The target is the CinA C-terminal domain-containing protein from Lactobacillales.

Target sequence: MDQQVTASDVVKLLSERQLTISAAESLTAGMLMSELASVPGASKVLLGGFVTYATAFKTKLLGVPAELIASAGVVSEATAMAMAKECRRQTGTDLALGLTGVAGPAELDGQAVGTVWIGLASSTGQVARLYQFDASLTREQIRQAAVAAALQMVRELLFD

Starting minibinder sequence: MSVKITAPPSNDAIHRLAVRIAAEDAMAYLRADPRAESKTVSTPYVVDGRPPRVIAEATRDHR

Folding the sequences together gives this model.
Amino acid sequence: MDQQVTASDVVKLLSERQLTISAAESLTAGMLMSELASVPGASKVLLGGFVTYATAFKTKLLGVPAELIASAGVVSEATAMAMAKECRRQTGTDLALGLTGVAGPAELDGQAVGTVWIGLASSTGQVARLYQFDASLTREQIRQAAVAAALQMVRELLFD
Amino acid sequence: MSVKITAPPSNDAIHRLAVRIAAEDAMAYLRADPRAESKTVSTPYVVDGRPPRVIAEATRDHR
Repeated sequence: MDQQVTASDVVKLLSERQLTISAAESLTAGMLMSELASVPGASKVLLGGFVTYATAFKTKLLGVPAELIASAGVVSEATAMAMAKECRRQTGTDLALGLTGVAGPAELDGQAVGTVWIGLASSTGQVARLYQFDASLTREQIRQAAVAAALQMVRELLFD
Repeated sequence: MSVKITAPPSNDAIHRLAVRIAAEDAMAYLRADPRAESKTVSTPYVVDGRPPRVIAEATRDHR
């Protein structure tokens, strides 16, 4: 069945390719890294990352320019892409993810509940994807959906 | 449904992912708007310091 990509799938692919990964997590607050760490053998591929839950921590811990966040917004293409890029630079991993979004129940920064940007960085570049999850989902469901989406992005990057 | 991709050529994995994202999003937007004949999506990415965008246009098939 072509269902949901699991953390186990991602750890296996990364290990086979001898690649390392890190993550900068805002709305998911460590859920993605926790999912990856739950897989036996994860220590070979997951080096760590950042929980930049507060906006200021994206600058303070990662070095995302404060002016970029002010102009583009904390939940934005530019911010997610910069989070992934800076996370990769700081950790030295082959790949890095950046997750920022609105888990609810209130909107944030003019963005609807369920709006999530996920950035992915490699040695050659970066990409960002917008996910518009159903706003009727609970806060926990949106955070879980964002983790699942991030895992899928990594699989799709590596799978061909 | 059919999708037309406009992007510079590349074998880079980030580029390939951007193409896949653009195609998937264009198709999803078209499905979400049943009156539309087509939808166009531009996906942001950077490869080798160049910030091109992938443009995907999904169009309904007619019978």

All structures and binding changes described here were predicted by computation, and none was observed in an experiment.

The first mutant, I14D/D25W, was predicted to bind far worse than the starting design, which served as the template. The binder's helical Ile14 had rested against the target's Ser122, Gly125, Gln126, Val127 and Leu157, while its Asp25 formed a salt bridge with target Arg129. The mutant could not be placed reliably on the target. Putting a carboxylate into a largely nonpolar site and removing a charge pair were both plausible causes.

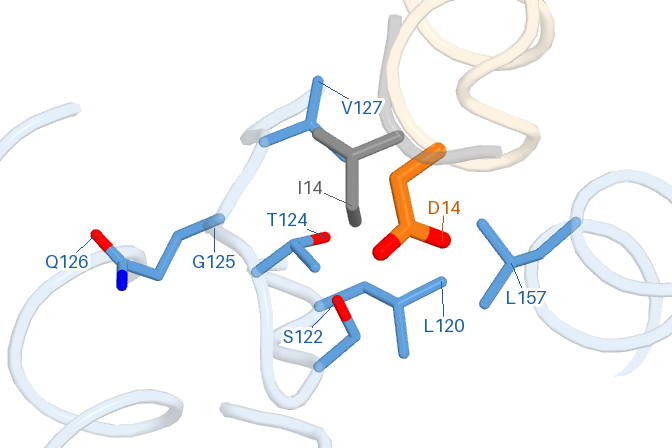
I14D laid onto the template's pose near Ser122, Val127 and Leu157, with the old side chain in gray, the new one in orange and target residues in blue. In every panel, a dashed line is a polar contact in that particular model; the text counts only contacts that most of the models share.

I14M/E24D was predicted to be neutral, so the template stayed. Binder Met14 kept the contacts of isoleucine and also reached target Leu120 and Ala121, suggesting that a flexible hydrophobic chain could fit here. Binder Glu24 had paired with target Arg129 while lying near the like-charged Glu156, whereas the shorter Asp24 only grazed Arg129. Nearby, binder Asp12 gained packing against target Thr124, and binder Ala13 lost it against Leu157.

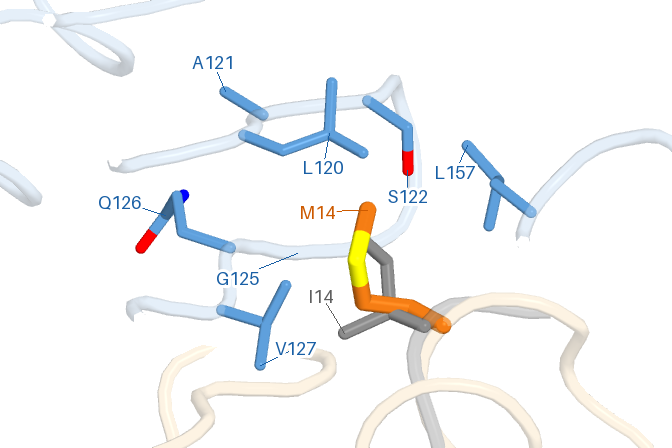
I14M with target Leu120, Ala121, Ser122, Val127 and Leu157.

R20G/R53W came out far behind in the prediction, with no dependable bound structure. The binder's Arg20 had only brushed target Glu156 and Phe159, but glycine in mid-helix tends to destabilize the helix itself. On the binder's third strand, tryptophan could not reproduce the salt bridge from Arg53 to target Glu77. Either mutation may have done the damage.

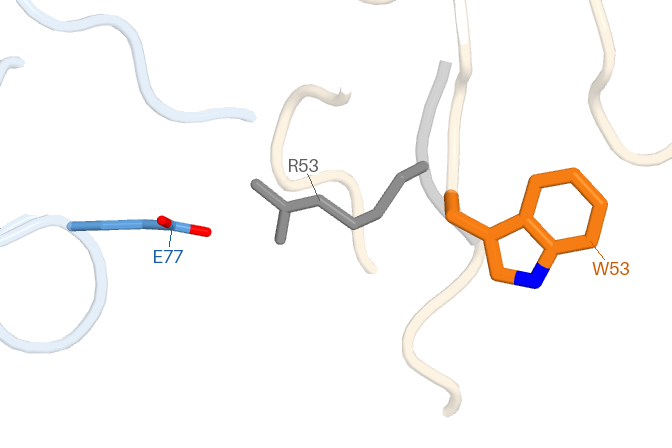
R53W with target Glu77.

For I14Y/D25E, the computed effect was strongly unfavorable, and the binding mode was uncertain. Glutamate preserved the charge that binder Asp25 had offered target Arg129, making it the milder change on paper. Suspicion therefore fell more on the binder's Tyr14, whose rigid ring may have been too bulky for the site by target Val127 and Leu157, although it was not tested alone.

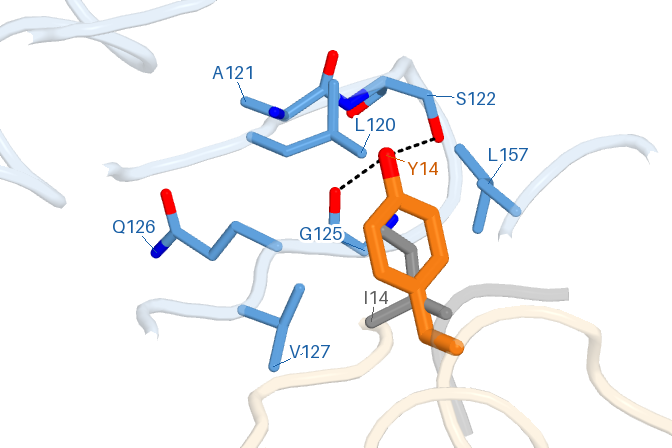
I14Y with target Leu120, Ser122, Val127 and Leu157.

R20N/V47N was predicted to diminish binding severely. Both binder residues had been marginal contacts, Arg20 beside target Glu156 and Phe159, and Val47 beside target Thr124 and Gly125. Such light contacts hardly explained why no convincing complex emerged. Asparagine is a poorer helix former than arginine and a poorer strand former than valine, so the binder's own structure may have suffered.

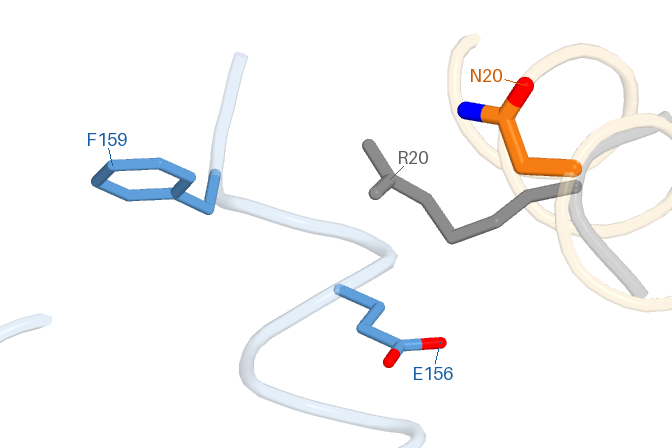
R20N laid onto the template's pose beside target Glu156 and Phe159.

The prediction for A18E/P44D was heavily deleterious, again without a trustworthy pose. Binder Ala18 had sat just within reach of target Val127, and Pro44, on the binder's second strand, had lain against target Glu77 and Met81. The mutations presumably pushed one negative charge toward a hydrophobic side chain and another toward a glutamate that would repel it.

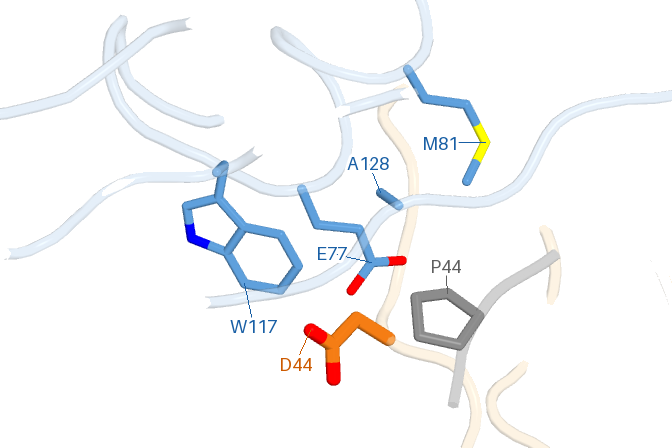
P44D laid onto the template's pose among target Glu77, Met81, Trp117 and Ala128.

A13V/E24Q was predicted to bind about as well as the template and was not adopted. Binder Val13 leaned on target Leu157 as alanine had. Binder Gln24 hydrogen-bonded to both target Arg129 and Glu156, giving up an attraction and a repulsion that may have roughly cancelled. Along the binder helix, Leu17 gained contact with target Met153 while Ile14 lost contact with Leu157.

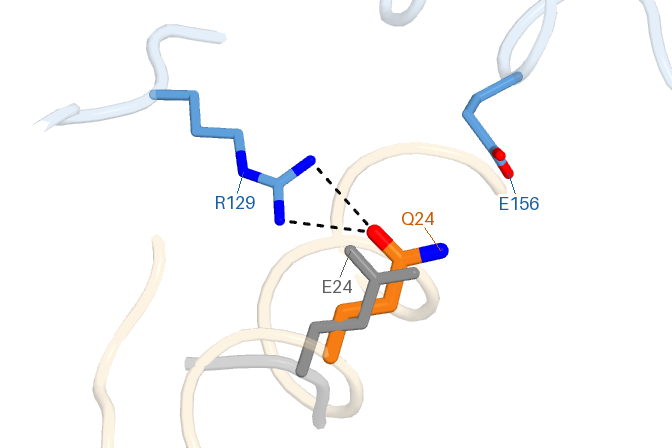
E24Q with target Arg129 and Glu156.

E24D/V47I came out far ahead in the prediction and became the new template. This time binder Asp24 kept the salt bridge to target Arg129 without sitting close to Glu156. Binder Ile47 packed against target Thr124, which valine had scarcely reached. The binder also added packing from Asp12 to Thr124, Leu17 to Met153 and Ile21 to Val127, though its Arg53 let go of Glu77. Since E24D had brought no net gain alongside I14M, the larger hydrophobe at 47 was an appealing explanation, but this mutant could not separate the two.

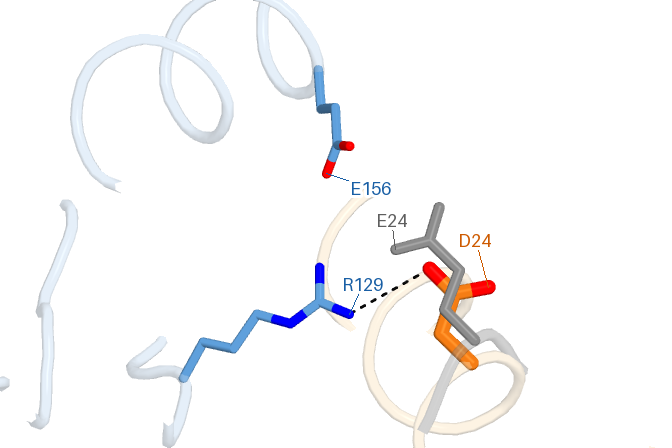
E24D with target Arg129 and Glu156.

I47Y/D48L was computed to be very unfavorable, leaving no well-defined complex. In the template, binder Ile47 had packed on target Thr124, and Asp48 had made a backbone hydrogen bond with the same residue. Leucine can in principle make that bond too, so an aromatic ring crowding the target's loop, or a hydrophobe unsettling the binder's loop, seemed a likelier cause.

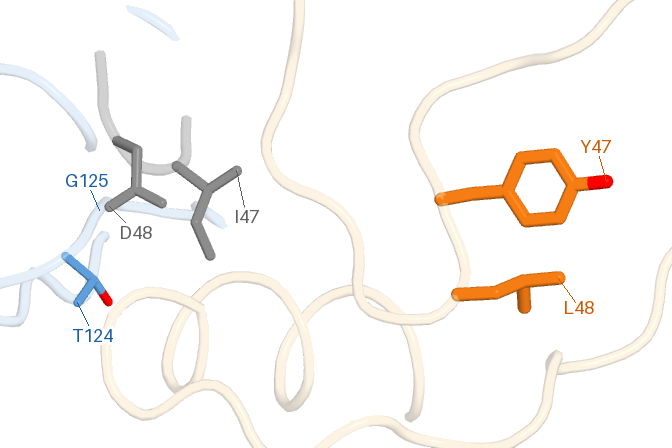
I47Y/D48L laid onto the template's pose beside target Thr124 and Gly125.

With R16Q/V46I, the binder was predicted to bind much worse. Its Arg16 had formed a salt bridge with the target's terminal Asp160, and glutamine made no lasting contact in its place. Binder Ile46 preserved the backbone hydrogen bond to target Gln126 but lost valine's packing against that residue. Both mutations thus gave something up, and their shares of the loss were unclear.

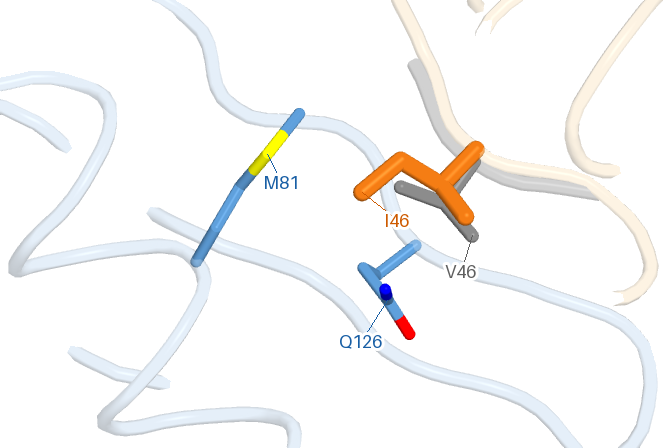
V46I with target Met81 and Gln126.

Y29R/P52A was predicted to be beneficial, and both mutations entered the template. Neither binder position, 29 in the helix or 52 in the third strand, touched the target consistently before or after, so contacts did not explain the gain. One possibility was a better-folded binder, since replacing proline restores a backbone amide that a strand can use for hydrogen bonding.

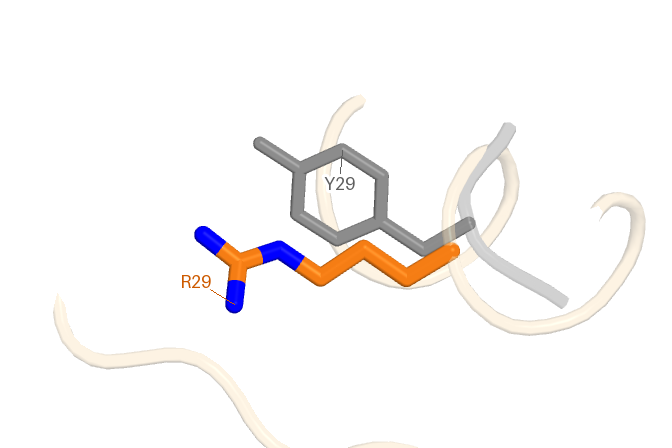
Y29R, with no target residue close enough to be drawn.

D12S/R16Y fell far behind in the prediction and yielded no credible pose. Binder Asp12, in the loop before the helix, had both hydrogen-bonded to and packed against target Thr124, while binder Arg16 had paired with Asp160. Serine has a shorter reach and tyrosine has no positive charge, so this end of the helix may have lost both of its polar attachments.

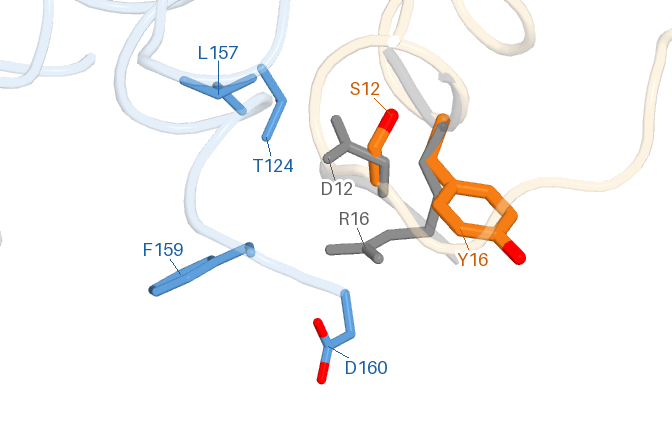
D12S/R16Y laid onto the template's pose near target Thr124, Leu157, Phe159 and Asp160.

R16K/D48E left predicted binding essentially unchanged, and the template was retained. Binder Glu48 made the same backbone hydrogen bond to target Thr124 as aspartate. Binder Lys16 made only glancing contact with target Asp160, so a close salt bridge was apparently dispensable. Set beside the glutamine and tyrosine mutants, this hinted that positive charge near the target's acidic end mattered more than exact pairing.

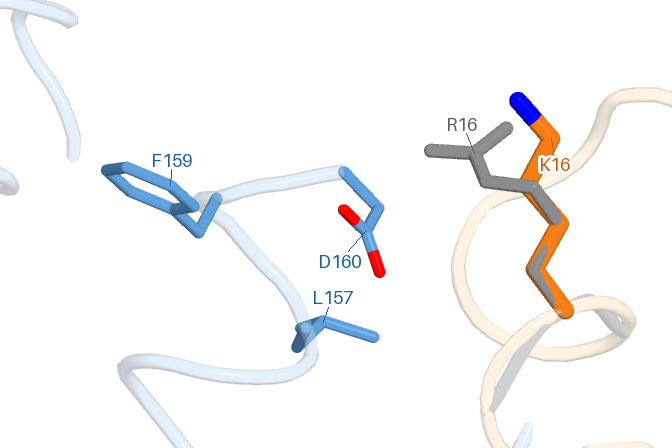
R16K with target Leu157, Phe159 and Asp160.

T43V/A56G was predicted to boost binding and was carried forward as the template. On the binder's second strand, Val43 came lightly against target Val127 and Ala128, where threonine had made no stable contact. Position 56 stayed clear of the target. Binder Leu17 picked up packing on target Glu156, and Asp25 took over the Arg129 salt bridge from Asp24, which now lay near Glu156. Packing from binder Asp12 to Thr124 and from Ile21 to Val127 disappeared. A strand-favoring hydrophobe at 43 may have helped, but this mixed exchange gave no clear explanation.

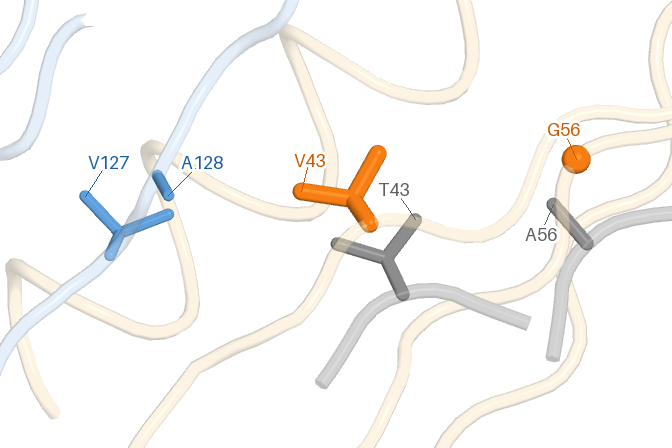
T43V/A56G with target Val127 and Ala128.

The mutant D25W/Y45Q was predicted to be strongly deleterious. Binder Trp25 settled against target Leu130 at the cost of the Arg129 salt bridge. Binder Tyr45 had covered target Val127, whereas glutamine only skimmed Met81 and Gln126. The backbone hydrogen bond from binder Pro44 to target Ala128 also vanished, suggesting that the pairing between binder and target strands had loosened.

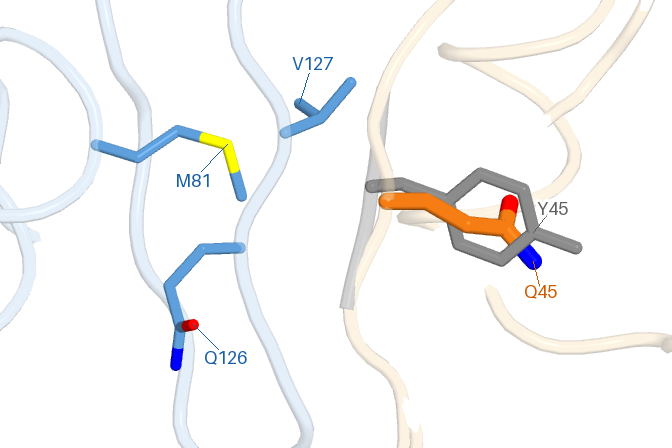
Y45Q with target Met81, Gln126 and Val127.

Y45Q/I47Q was also expected to bind far worse. Here binder Gln45 still lay against target Val127, and Gln47 touched Thr124 and Gly125 as lightly as isoleucine did in this template. The binder even added packing from Asp12 to Thr124, Pro44 to Trp117 and Val46 to Met81. The contacts therefore did not account for the drop. Glutamines may simply have buried less nonpolar surface, or supported the binder's strand less well.

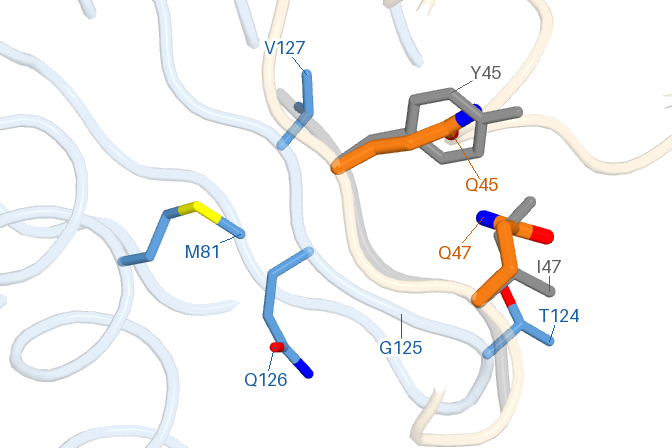
Y45Q/I47Q with target Met81, Thr124, Gly125, Gln126 and Val127.

L17Q/I47V was computed to be highly unfavorable. Binder Gln17 kept leucine's contacts with target Val127, Glu156 and Leu157 and added hydrogen bonds to the backbone of Met153 and Leu157. Those bonds may not have repaid the cost of stripping water from an amide in a greasy site. Binder Val47 remained at the fringe of target Thr124 and Gly125, and the backbone bond from binder Pro44 to Ala128 was lost. Because this mutant also undid V47I, position 17 could not be blamed alone.

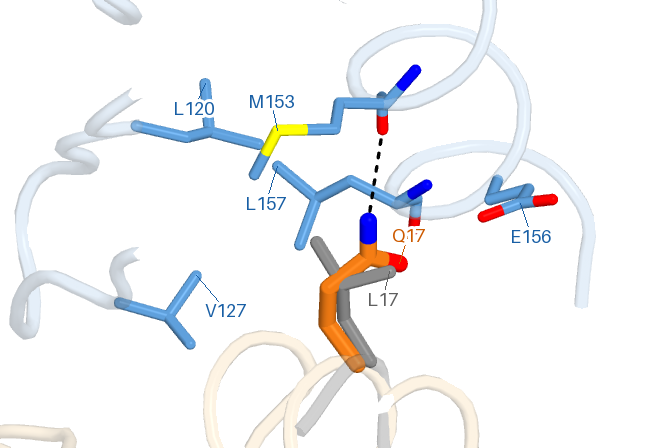
L17Q with target Leu120, Val127, Met153, Glu156 and Leu157.

I21V/D48S came out behind in the prediction, though by less than the other losing mutants. Binder Val21 still packed against target Arg129, and Ser48 kept the backbone hydrogen bond to Thr124. With the same partners in place, the cause was uncertain. Valine may have covered less of the arginine's aliphatic stem, or the binder's loop may have preferred an acidic residue at 48.

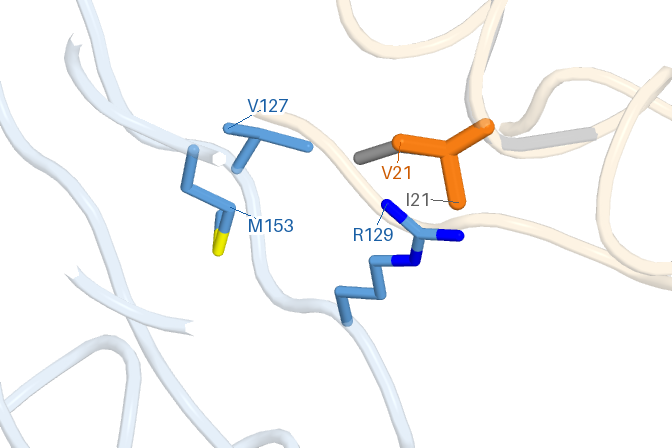
I21V with target Val127, Arg129 and Met153.

I14A/R16Q was predicted to diminish binding sharply, and no reliable complex was obtained. Alanine would have left largely empty the space that binder Ile14 filled against target Ser122, Gly125, Gln126 and Val127. Glutamine again removed the charge that binder Arg16 presented to Asp160. Both changes echoed earlier losses at these positions.

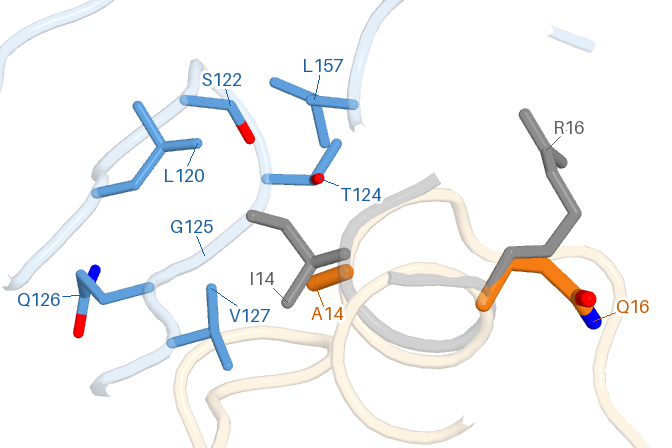
I14A/R16Q laid onto the template's pose near target Ser122, Gly125, Gln126, Val127 and Leu157.

The best design was therefore the template established by T43V/A56G, carrying E24D/Y29R/T43V/V47I/P52A/A56G. It had a confidently modelled interface and was predicted to bind far better than the starting design.

Final sequence: MSVKITAPPSNDAIHRLAVRIAADDAMARLRADPRAESKTVSVPYVIDGRPARVIGEATRDHR

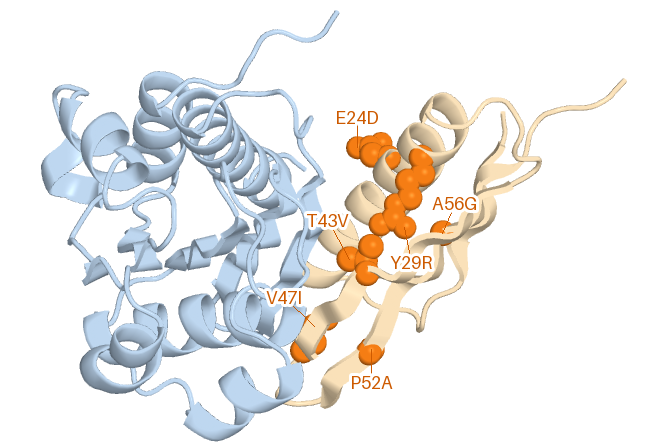
The final complex, with the target in pale blue, the binder in pale orange and the side chains that differ from the start as orange spheres.

For this target, the predictions favored a binder that laid a strand along the target's Thr124 to Ala128 and a helix over Val127 and Leu157. Backbone hydrogen bonds joined binder positions 44, 46 and 48 to target Ala128, Gln126 and Thr124. The preferred side chains along that stretch were Val43, Pro44, Tyr45, Val46 and Ile47, followed by aspartate or glutamate at 48. The helix did best with medium-sized hydrophobes: isoleucine or methionine at 14, leucine at 17 and isoleucine at 21, with room for alanine or valine at 13.

Around that core, the predictions favored polar groups matched to the target. Binder Asp12 hydrogen-bonded to Thr124, arginine or lysine at 16 faced Asp160, and Arg20 rested on Glu156. Aspartates at 24 and 25 lay toward Arg129, and Arg53 paired with Glu77, although that bridge came and went. Away from the interface, Arg29, Ala52 and Gly56 accompanied predicted gains for reasons that remained unclear.

Since every mutant carried two mutations, the things to avoid were patterns more than proven single causes. The predictions disfavored charged, tiny or aromatic residues at binder position 14, loss of positive charge at 16, poor helix formers at 20, and tryptophan at 25. They also went against added acids at 18 and 44, and against polar amides at 17, 45 and 47, even when those amides preserved contacts or made new hydrogen bonds.